Engineer: A phenylalanine on a loop stands out at this site on the stress-response A/B barrel domain-containing protein from Fonsecaea. The target sequence is: MATQRMTFFKVFDPEAHNDDLIEKYNILRETNKKDGKPYIRSIIAKPTIANRLDNGYNFVAITTFDSLEDLEFYDKECPAHKKLKEFSNQVTERPPQSVWIYL

The starting antibody Fv is: VH: EVQLVESGGGLVQPGGSLRLSCAASGFTLGKSWIHWVRQAPGQGLEWVAYILPARGEISYADSVKGRFTISADTSKNTAYLQMNSLRAEDTAVYYCARAIIRSNRDSIMMLFLYWGQGTLVTVSS VL: DIQMTQSPSSLSASVGDRVTITCRASQSIGDALAWYQQKPGKAPKLLIYSASKLMSGVPSRFSGSRSGTDFTLTISSLQPEDFATYYCQQTLYSTKQFTFGQGTKVEIK

A model of the two together, with the target as the first chain:
């Protein structure tokens, strides 16, 4: 059953850091592998529209997987995701908000 | 407009103490990398320390470790450099700078984009 | 600690000359090197980051390059406003240390 992981970030100084963060998600799209094969169905990574209900979150990443197992691999093991987090952890307030759903 | 204004420089005897301030405007200092960089008269630039208040990240150059303390008061949008056990070689203009992060495939890099005007510290008998 | 060895310490040049300044890192830093320009009485100004990427508003006569741990700043045709002191800086965030080279003073001949 397909799954989706939505992660909301508070990016420091978004004018300075958003483009690099988007590029890290482009790299993730091209380099993700599980058992030697790409496994992430789709990735959306975008700045959000500011509003009174956003609680300071200003960036969202939405990743879609074929299964919960693939989502759990992404969350805990994926080397490409760990590489992305090296950057995202530096330019965001911790922790992000993360929610998971079945599609 | 981003501005950084240093203050608190002056003449101090060896072994003495001094606190420098870096007052920020046009950005949130508590969510920024704030660095101190010094330059002795007629000499080059020497990185001293940085703070990222939002994560409590602090690092010092070996030359000042144990003697200098960097801190921030986010309610005043101001960073501080407490300098103790001052020596003649600490004589310098002290700049504060705001950095941003850039990344390529292999590296995460610190860029010192905005600088203050500097404040002079003279350590002399 | 990563040491940055910059050369020459000073040079004299005329308007229109090609000027080359070098900087060597004691360890690999990848492309994590910046170049700054500083005029007397002023704070440094960032010119180049990531070894070769020009900051917005920096004239195209400035360029940077890397070969291994050797980095070069080139001014292709020196202008009157380019007489200044230039510094390299290693900028690799993982080191938590951001060491400058000693500087190169570019003077009018």
């Amino acid at each position: 059953m397909a799954t989706q992981r939505m992660t909301f970030f508070k990016v420091f100084d978004p004018e300075a850091h958003n483009d690099d963060l988007i590029e890290k998600y482009n790299i993730l799209r091209e380099t993700n592998k599980k058992d030697g094969k790409p496994y992430i169905r789709s990735i959306i990574a975008k700045p959000t529209i500011a509003n009174r209900l956003d609680n300071g979150y200003n960036f969202v990443a939405i990743t879609t997987f074929d299964s919960l197992e693939d989502l759990e691999f992404y969350d805990k093991e994926c080397p490409a995701h760990k590489k992305l987090k090296e950057f995202s952890n530096q330019v965001t307030e911790r922790p992000p908000q993360s929610v998971w759903i079945y599609l | 407009e981003v501005q950084l204004v240093e203050s608190g420089g002056g003449l101090v005897q060896p072994g003495g103490s001094l606190r420098l301030s870096c007052a920020a405007s046009g950005f949130t200092l508590g969510k920024s990398w704030i660095h101190w960089v010094r330059q002795a008269p007629g000499q080059g630039l020497e990185w001293v320390a940085y703070i990222l208040p939002a994560r409590g990240e602090i690092s010092y150059a070996d030359s000042v470790k144990g003697r200098f303390t960097i801190s921030a008061d986010t309610s005043k949008n101001t960073a501080y450099l407490q300098m103790n056990s001052l020596r003649a070689e600490d004589t310098a203009v002290y700049y504060c700078a705001r950095a941003i992060i850039r990344s390529n495939r292999d590296s995460i890099m610190m860029l010192f984009l905005y600088w203050g005007q500097g404040t002079l510290v003279t350590v002399s008998s | 600690d990563i040491q940055m060895t910059q050369s020459p310490s000073s040079l004299s040049a005329s308007v229109g000359d090609r000027v080359t300044i070098t900087c060597r890192a004691s360890q690999s830093i990848g492309d994590a090197l910046a170049w700054y320009q500083q005029k007397p009485g002023k704070a440094p100004k960032l010119l180049i980051y990531s070894a070769s990427k020009l900051m917005s508003g920096v004239p195209s006569r400035f360029s940077g390059s890397r070969s291994g741990t050797d980095f070069t700043l080139t001014i292709s045709s020196l202008q009157p406003e380019d007489f200044a002191t230039y510094y390299c800086q290693q900028t690799l965030y993982s080191t938590k240390q951001f060491t400058f080279g000693q500087g190169t003073k570019v003077e009018i001949k």

How do they meet?

Analyst: That residue, Phe12, touches the first and second heavy-chain CDR loops, while CDR-H3 lies against helices carrying His17, Lys24, Phe87 and Val91. All structures and outcomes here are computed, not measured. Antibody residues take H: for heavy or L: for light, target residues have no prefix, and numbering is sequential along each chain.

Engineer: What does H:Ile101Asn do in CDR-H3?

Analyst: It makes a far poorer predicted binder than the start. The isoleucine rests against Phe87 and Val91 while its backbone hydrogen-bonds to His17. With asparagine, no reliable complex emerges, probably because a polar amide suits that greasy patch badly.

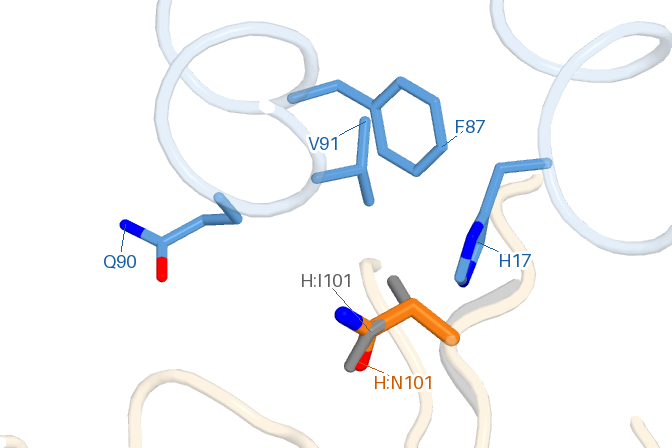
H:Ile101Asn is shown with the old side chain gray, the new one orange, and target residues His17, Phe87, Gln90 and Val91 blue. Throughout, dashed lines are the polar contacts of just the one model drawn; some don't hold up in repeat predictions, and the text doesn't count them.

Engineer: And H:Arg55Trp, in CDR-H2?

Analyst: The modelled interaction gets much weaker. Arginine hydrogen-bonds to the Gln90 side chain and the backbone of Asn89, Gln90 and Thr92. The variant's placement is uncertain, and a rigid indole presumably cannot reproduce that spread of donors.

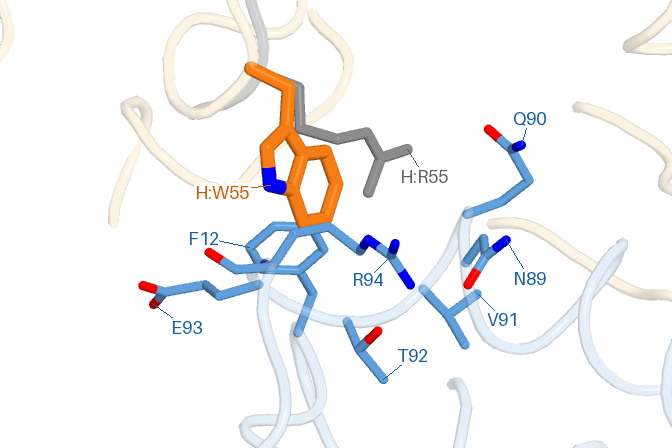
H:Arg55Trp is overlaid on the earlier pose beside Asn89, Gln90 and Thr92.

Engineer: How does H:Ile108Arg fare in CDR-H3?

Analyst: It comes out far behind in the prediction. Isoleucine lies against Phe87, whereas the arginine variant finds no dependable fit. A long, charged side chain may be hard to accommodate there.

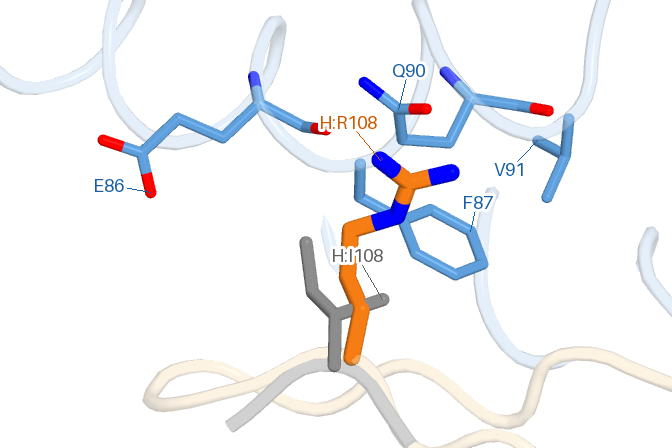
H:Ile108Arg is laid onto the earlier pose near Glu86, Phe87 and Gln90.

Engineer: What about H:Arg98Ala, at the base of that loop?

Analyst: The predicted effect is positive, and this becomes the best design so far. The arginine's salt bridge to Asp13 goes, and alanine makes no lasting target contact. However, H:Ile100 now touches His17 and H:Ile101 reaches Gln90. Removing bulk may let the loop settle in a way that outweighs the lost charge pair.

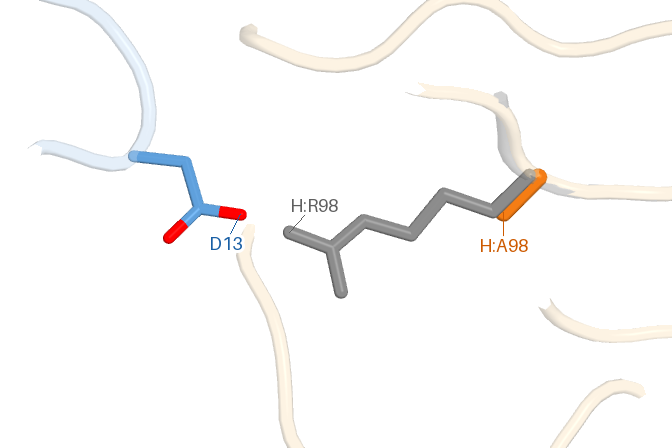
H:Arg98Ala is shown with Asp13.

Engineer: With that alanine carried forward, what does H:Ile100Val do?

Analyst: It is expected to be a much weaker binder. This CDR-H3 isoleucine contacts Ala16 and His17, and with valine the antibody cannot be placed with confidence. Valine is also hydrophobic but a carbon shorter, so reach may matter.

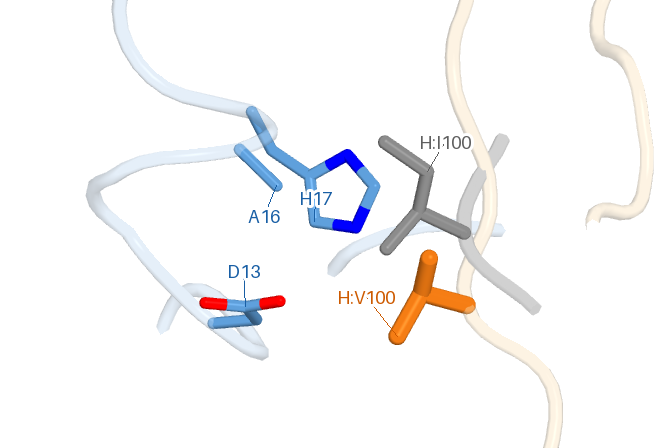
H:Ile100Val appears beside Asp13, Ala16 and His17.

Engineer: How does the trial of H:Arg55Tyr turn out?

Analyst: The predicted effect is strongly negative. In the best design so far, arginine lies along Gln90 and bonds to its side chain and to the backbone of Asn89 and Gln90. Tyrosine leaves the binding mode unresolved, its hydroxyl probably a poor substitute for guanidinium.

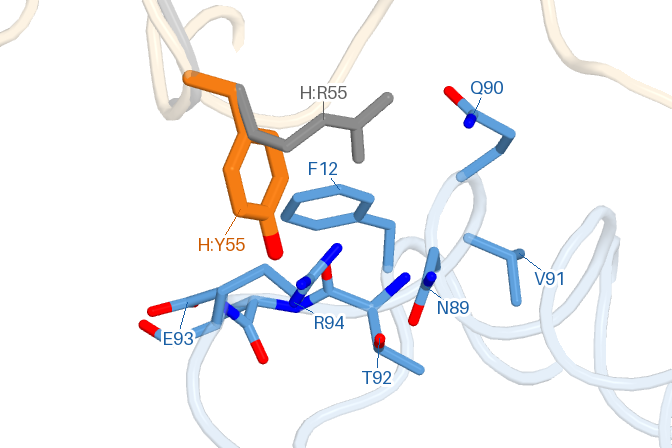
H:Arg55Tyr is superimposed on the earlier pose near Asn89, Gln90 and Thr92.

Engineer: And H:Arg55Trp, now alongside H:Ala98?

Analyst: It is again a far poorer predicted binder. No convincing arrangement replaces the arginine's hydrogen bonds to Asn89 and Gln90, so the apparent mismatch holds with either residue at H:98.

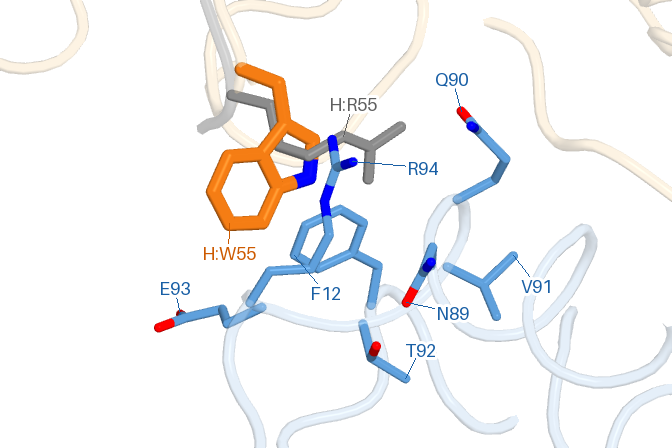
H:Arg55Trp is shown among Phe12, Asn89, Gln90 and Thr92.

Engineer: What happens with H:Arg105Lys in CDR-H3?

Analyst: The modelled interaction weakens sharply. In the best design so far, this arginine leans on Ile27 and forms a salt bridge with Glu30. Lysine keeps the charge but yields no trustworthy complex, suggesting that arginine's length or flat head group matters.

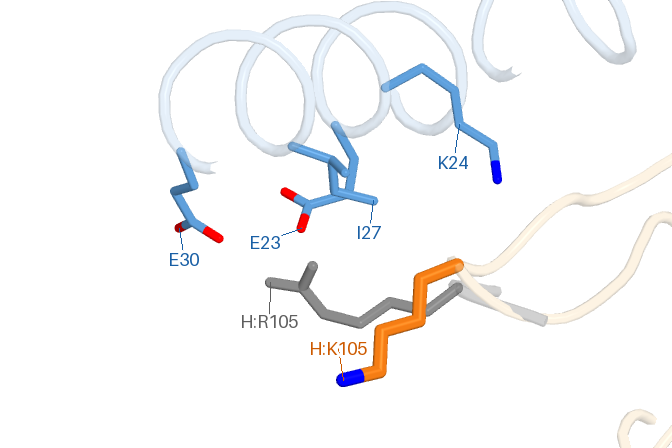
H:Arg105Lys is overlaid on the earlier pose beside Lys24, Ile27 and Glu30.

Engineer: What does H:Ile100Glu give?

Analyst: It falls far behind in the prediction. The isoleucine's contacts with Ala16 and His17 give way to an uncertain placement. Glutamate puts a charge where hydrocarbon sat, and nearby Asp13 could repel it.

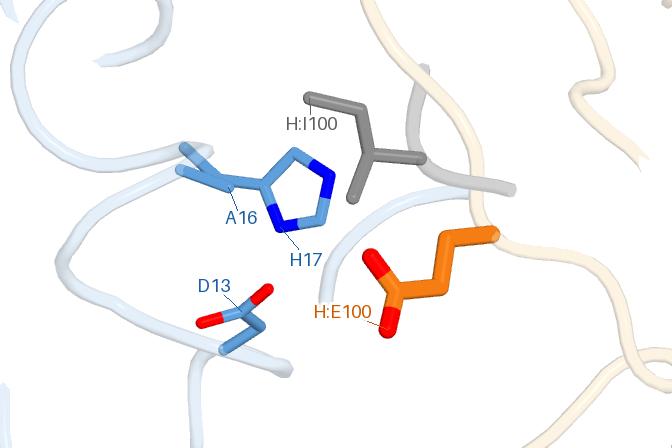
H:Ile100Glu is drawn with Asp13, Ala16 and His17.

Engineer: And the mutation H:Ile101Gln?

Analyst: A much weaker binder is expected. Isoleucine sits against Phe87, Gln90 and Val91, with its backbone bonded to His17, while the glutamine variant has no well-defined fit. Since the shorter asparagine fares similarly, polarity or the loss of the branched shape is a likelier cause than length.

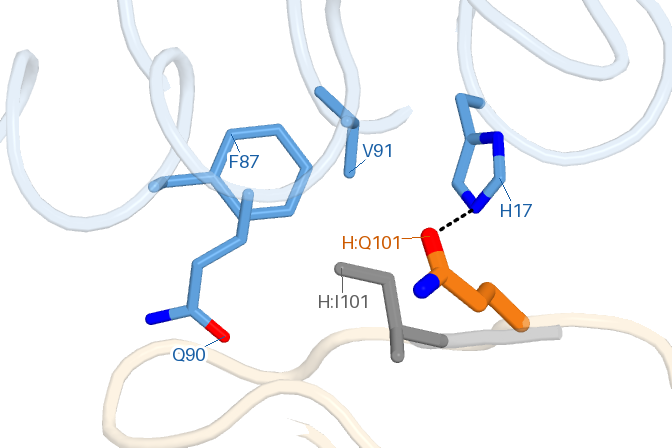
H:Ile101Gln appears with His17, Phe87, Gln90 and Val91.

Engineer: What about H:Lys31Arg in CDR-H1?

Analyst: Its predicted effect is large and negative. Lysine touches Phe12 and pairs with Glu93. Arginine could in principle do both, yet the variant cannot be positioned reliably. The contacts do not explain why.

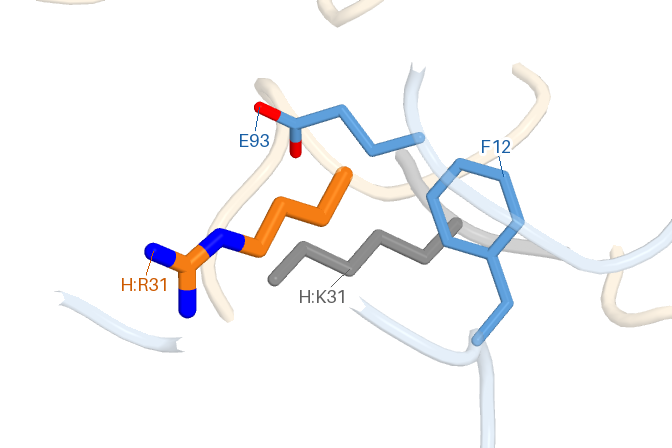
H:Lys31Arg is shown beside Phe12 and Glu93.

Engineer: How does H:Arg105Met compare?

Analyst: It is a poorer predicted binder than the best design so far. The Ile27 contact and Glu30 salt bridge go, and methionine only grazes Lys24 and Lys83. This neutral residue costs less than lysine does, so charge alone cannot account for the preference for arginine.

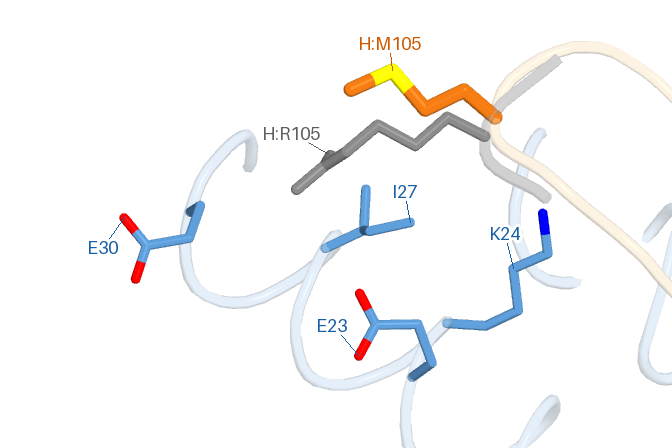
H:Arg105Met is drawn near Lys24, Ile27 and Glu30.

Engineer: What does L:Tyr93Ile do in CDR-L3?

Analyst: It comes out far ahead in the prediction and joins H:Arg98Ala in the best design so far. Tyrosine both touches and hydrogen-bonds to Gln90, while isoleucine keeps only the packing. Meanwhile H:Ile108 gains contact with Glu86, and H:Ile101 loses Gln90. The smaller side chain may let the loops seat better, though these shifts do not clearly explain so large a gain.

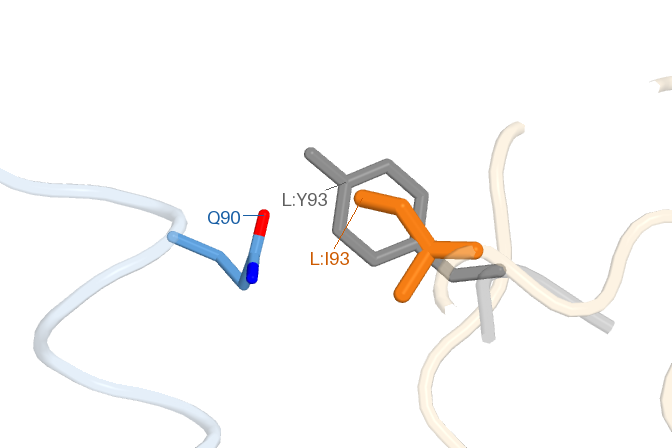
L:Tyr93Ile is shown with Gln90.

Engineer: On that background, what about H:Ile108Val?

Analyst: The modelled interaction becomes much weaker. Isoleucine spans Glu86 and Phe87, whereas valine keeps Phe87 and trades Glu86 for Gln90. Together with the arginine trial, this suggests a need for a hydrophobic side chain of a particular size.

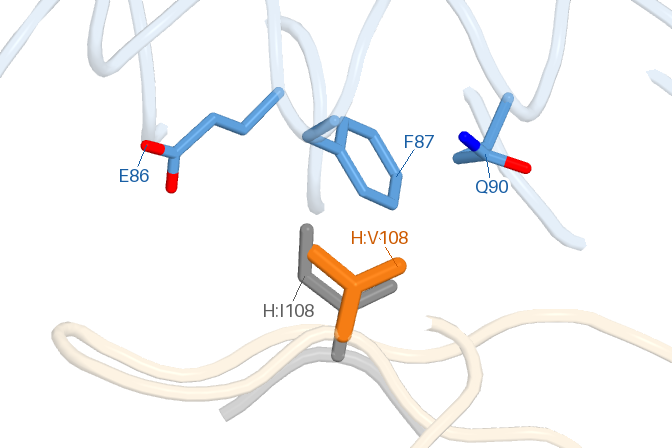
H:Ile108Val appears beside Glu86, Phe87 and Gln90.

Engineer: And H:Ile100Gln?

Analyst: It comes out behind in the prediction. Glutamine keeps the isoleucine's contact with Ala16 and adds a hydrogen bond to Asp13, but H:Arg102 loses its packing and salt bridge with Asp20. Given the valine and glutamate results, isoleucine may help hold the loop in position.

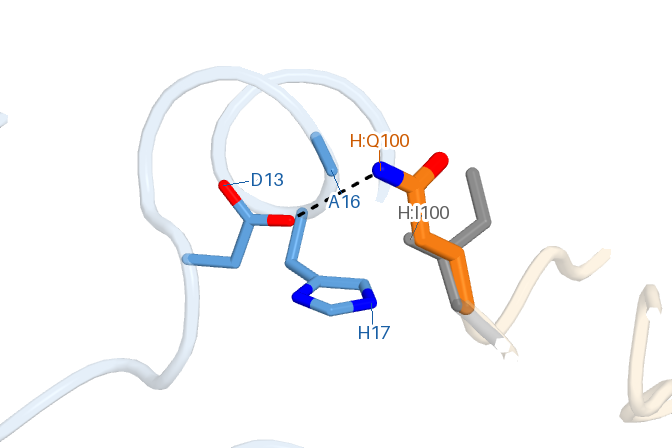
H:Ile100Gln is shown near Asp13, Ala16 and His17.

Engineer: How does H:Arg55Lys fare?

Analyst: It is expected to be a weaker binder. Arginine here touches Phe12 and Gln90 and bonds to the backbone of Asn89, Gln90 and Thr92. Lysine retains Phe12, Asn89 and Thr92 but lets go of Gln90. Its amine seems to do only part of the job, though more than the aromatic replacements manage.

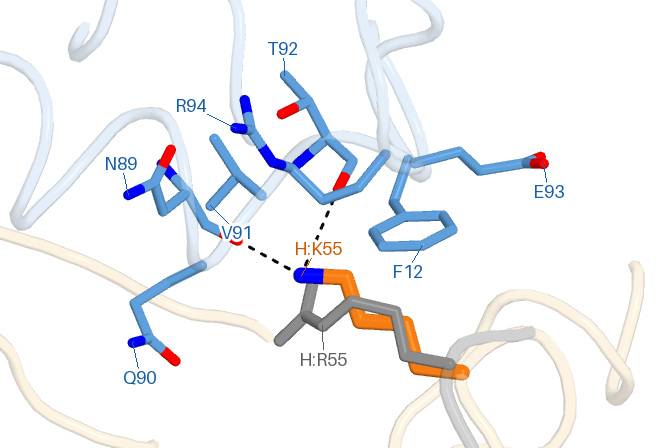
H:Arg55Lys is drawn among Phe12, Asn89, Gln90 and Thr92.

Engineer: What about H:Arg55Ser?

Analyst: That is a far poorer predicted binder. Serine holds none of the arginine's contacts steadily, and H:Trp33 also loses Phe12 and His17. Serine is probably too short to reach the target backbone, which may loosen the neighbouring packing.

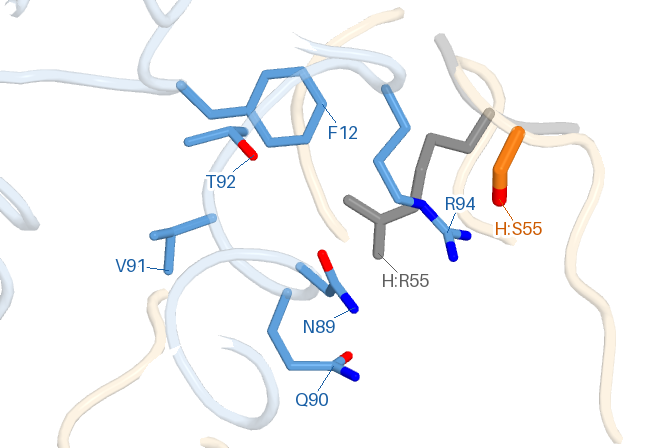
H:Arg55Ser appears with Phe12, Asn89, Gln90 and Thr92.

Engineer: What does H:Arg102Pro do in CDR-H3?

Analyst: The predicted effect is strongly negative. Arginine lies against Asp20 in a salt bridge, and with proline no credible complex appears. Proline removes the charge and restricts the backbone, and either could be responsible.

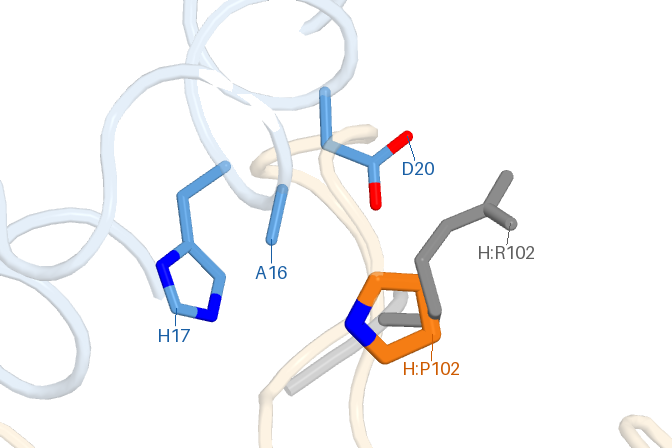
H:Arg102Pro is laid onto the earlier pose near Ala16, His17 and Asp20.

Engineer: Where does that leave the ranking?

Analyst: The overall best carries H:Arg98Ala and L:Tyr93Ile. It is a far better predicted binder than the start, with a confidently modelled interface. Its sequence is: VH: EVQLVESGGGLVQPGGSLRLSCAASGFTLGKSWIHWVRQAPGQGLEWVAYILPARGEISYADSVKGRFTISADTSKNTAYLQMNSLRAEDTAVYYCAAAIIRSNRDSIMMLFLYWGQGTLVTVSS VL: DIQMTQSPSSLSASVGDRVTITCRASQSIGDALAWYQQKPGKAPKLLIYSASKLMSGVPSRFSGSRSGTDFTLTISSLQPEDFATYYCQQTLISTKQFTFGQGTKVEIK

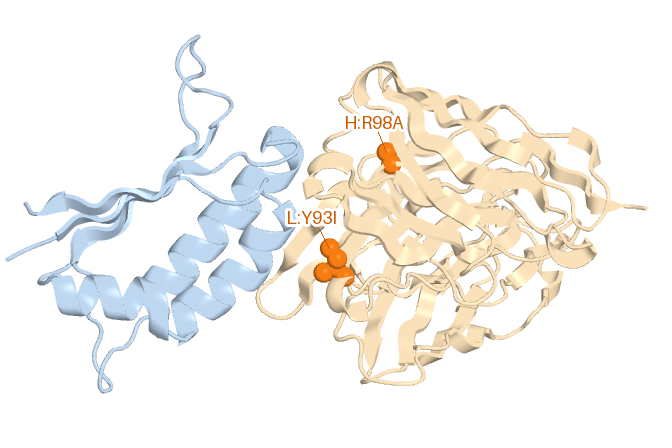
The whole final complex shows the target in pale blue and the antibody in pale orange, with H:Ala98 and L:Ile93 as orange spheres.

Engineer: So what does this target want from a binder?

Analyst: The predictions favor closely fitted hydrophobic side chains along its helices: H:Ile100 on Ala16, H:Ile101 on Phe87 and Val91, and H:Ile108 on Glu86 and Phe87. Around these they favor arginines, with H:Arg55 bonding to the backbone of Asn89, Gln90 and Thr92, H:Arg102 pairing with Asp20, and H:Arg105 with Glu30.

Phe12 is surrounded by H:Lys31, H:Trp33, H:Leu52, H:Ala54 and H:Arg55. H:Ser103 hydrogen-bonds to Asp20 and Lys24, and the H:Asn104 backbone to Lys24, though neither position is varied here. Alanine is preferred to arginine at H:98, and isoleucine to tyrosine at L:93, even though each gives up a polar contact.

The predictions argue against shortening the CDR-H3 isoleucines or making them polar, against aromatic or small residues at H:55, and against proline at H:102 or methionine at H:105. Even exchanging lysine and arginine is disfavored at H:31, H:55 and H:105, so side-chain shape appears to matter along with charge.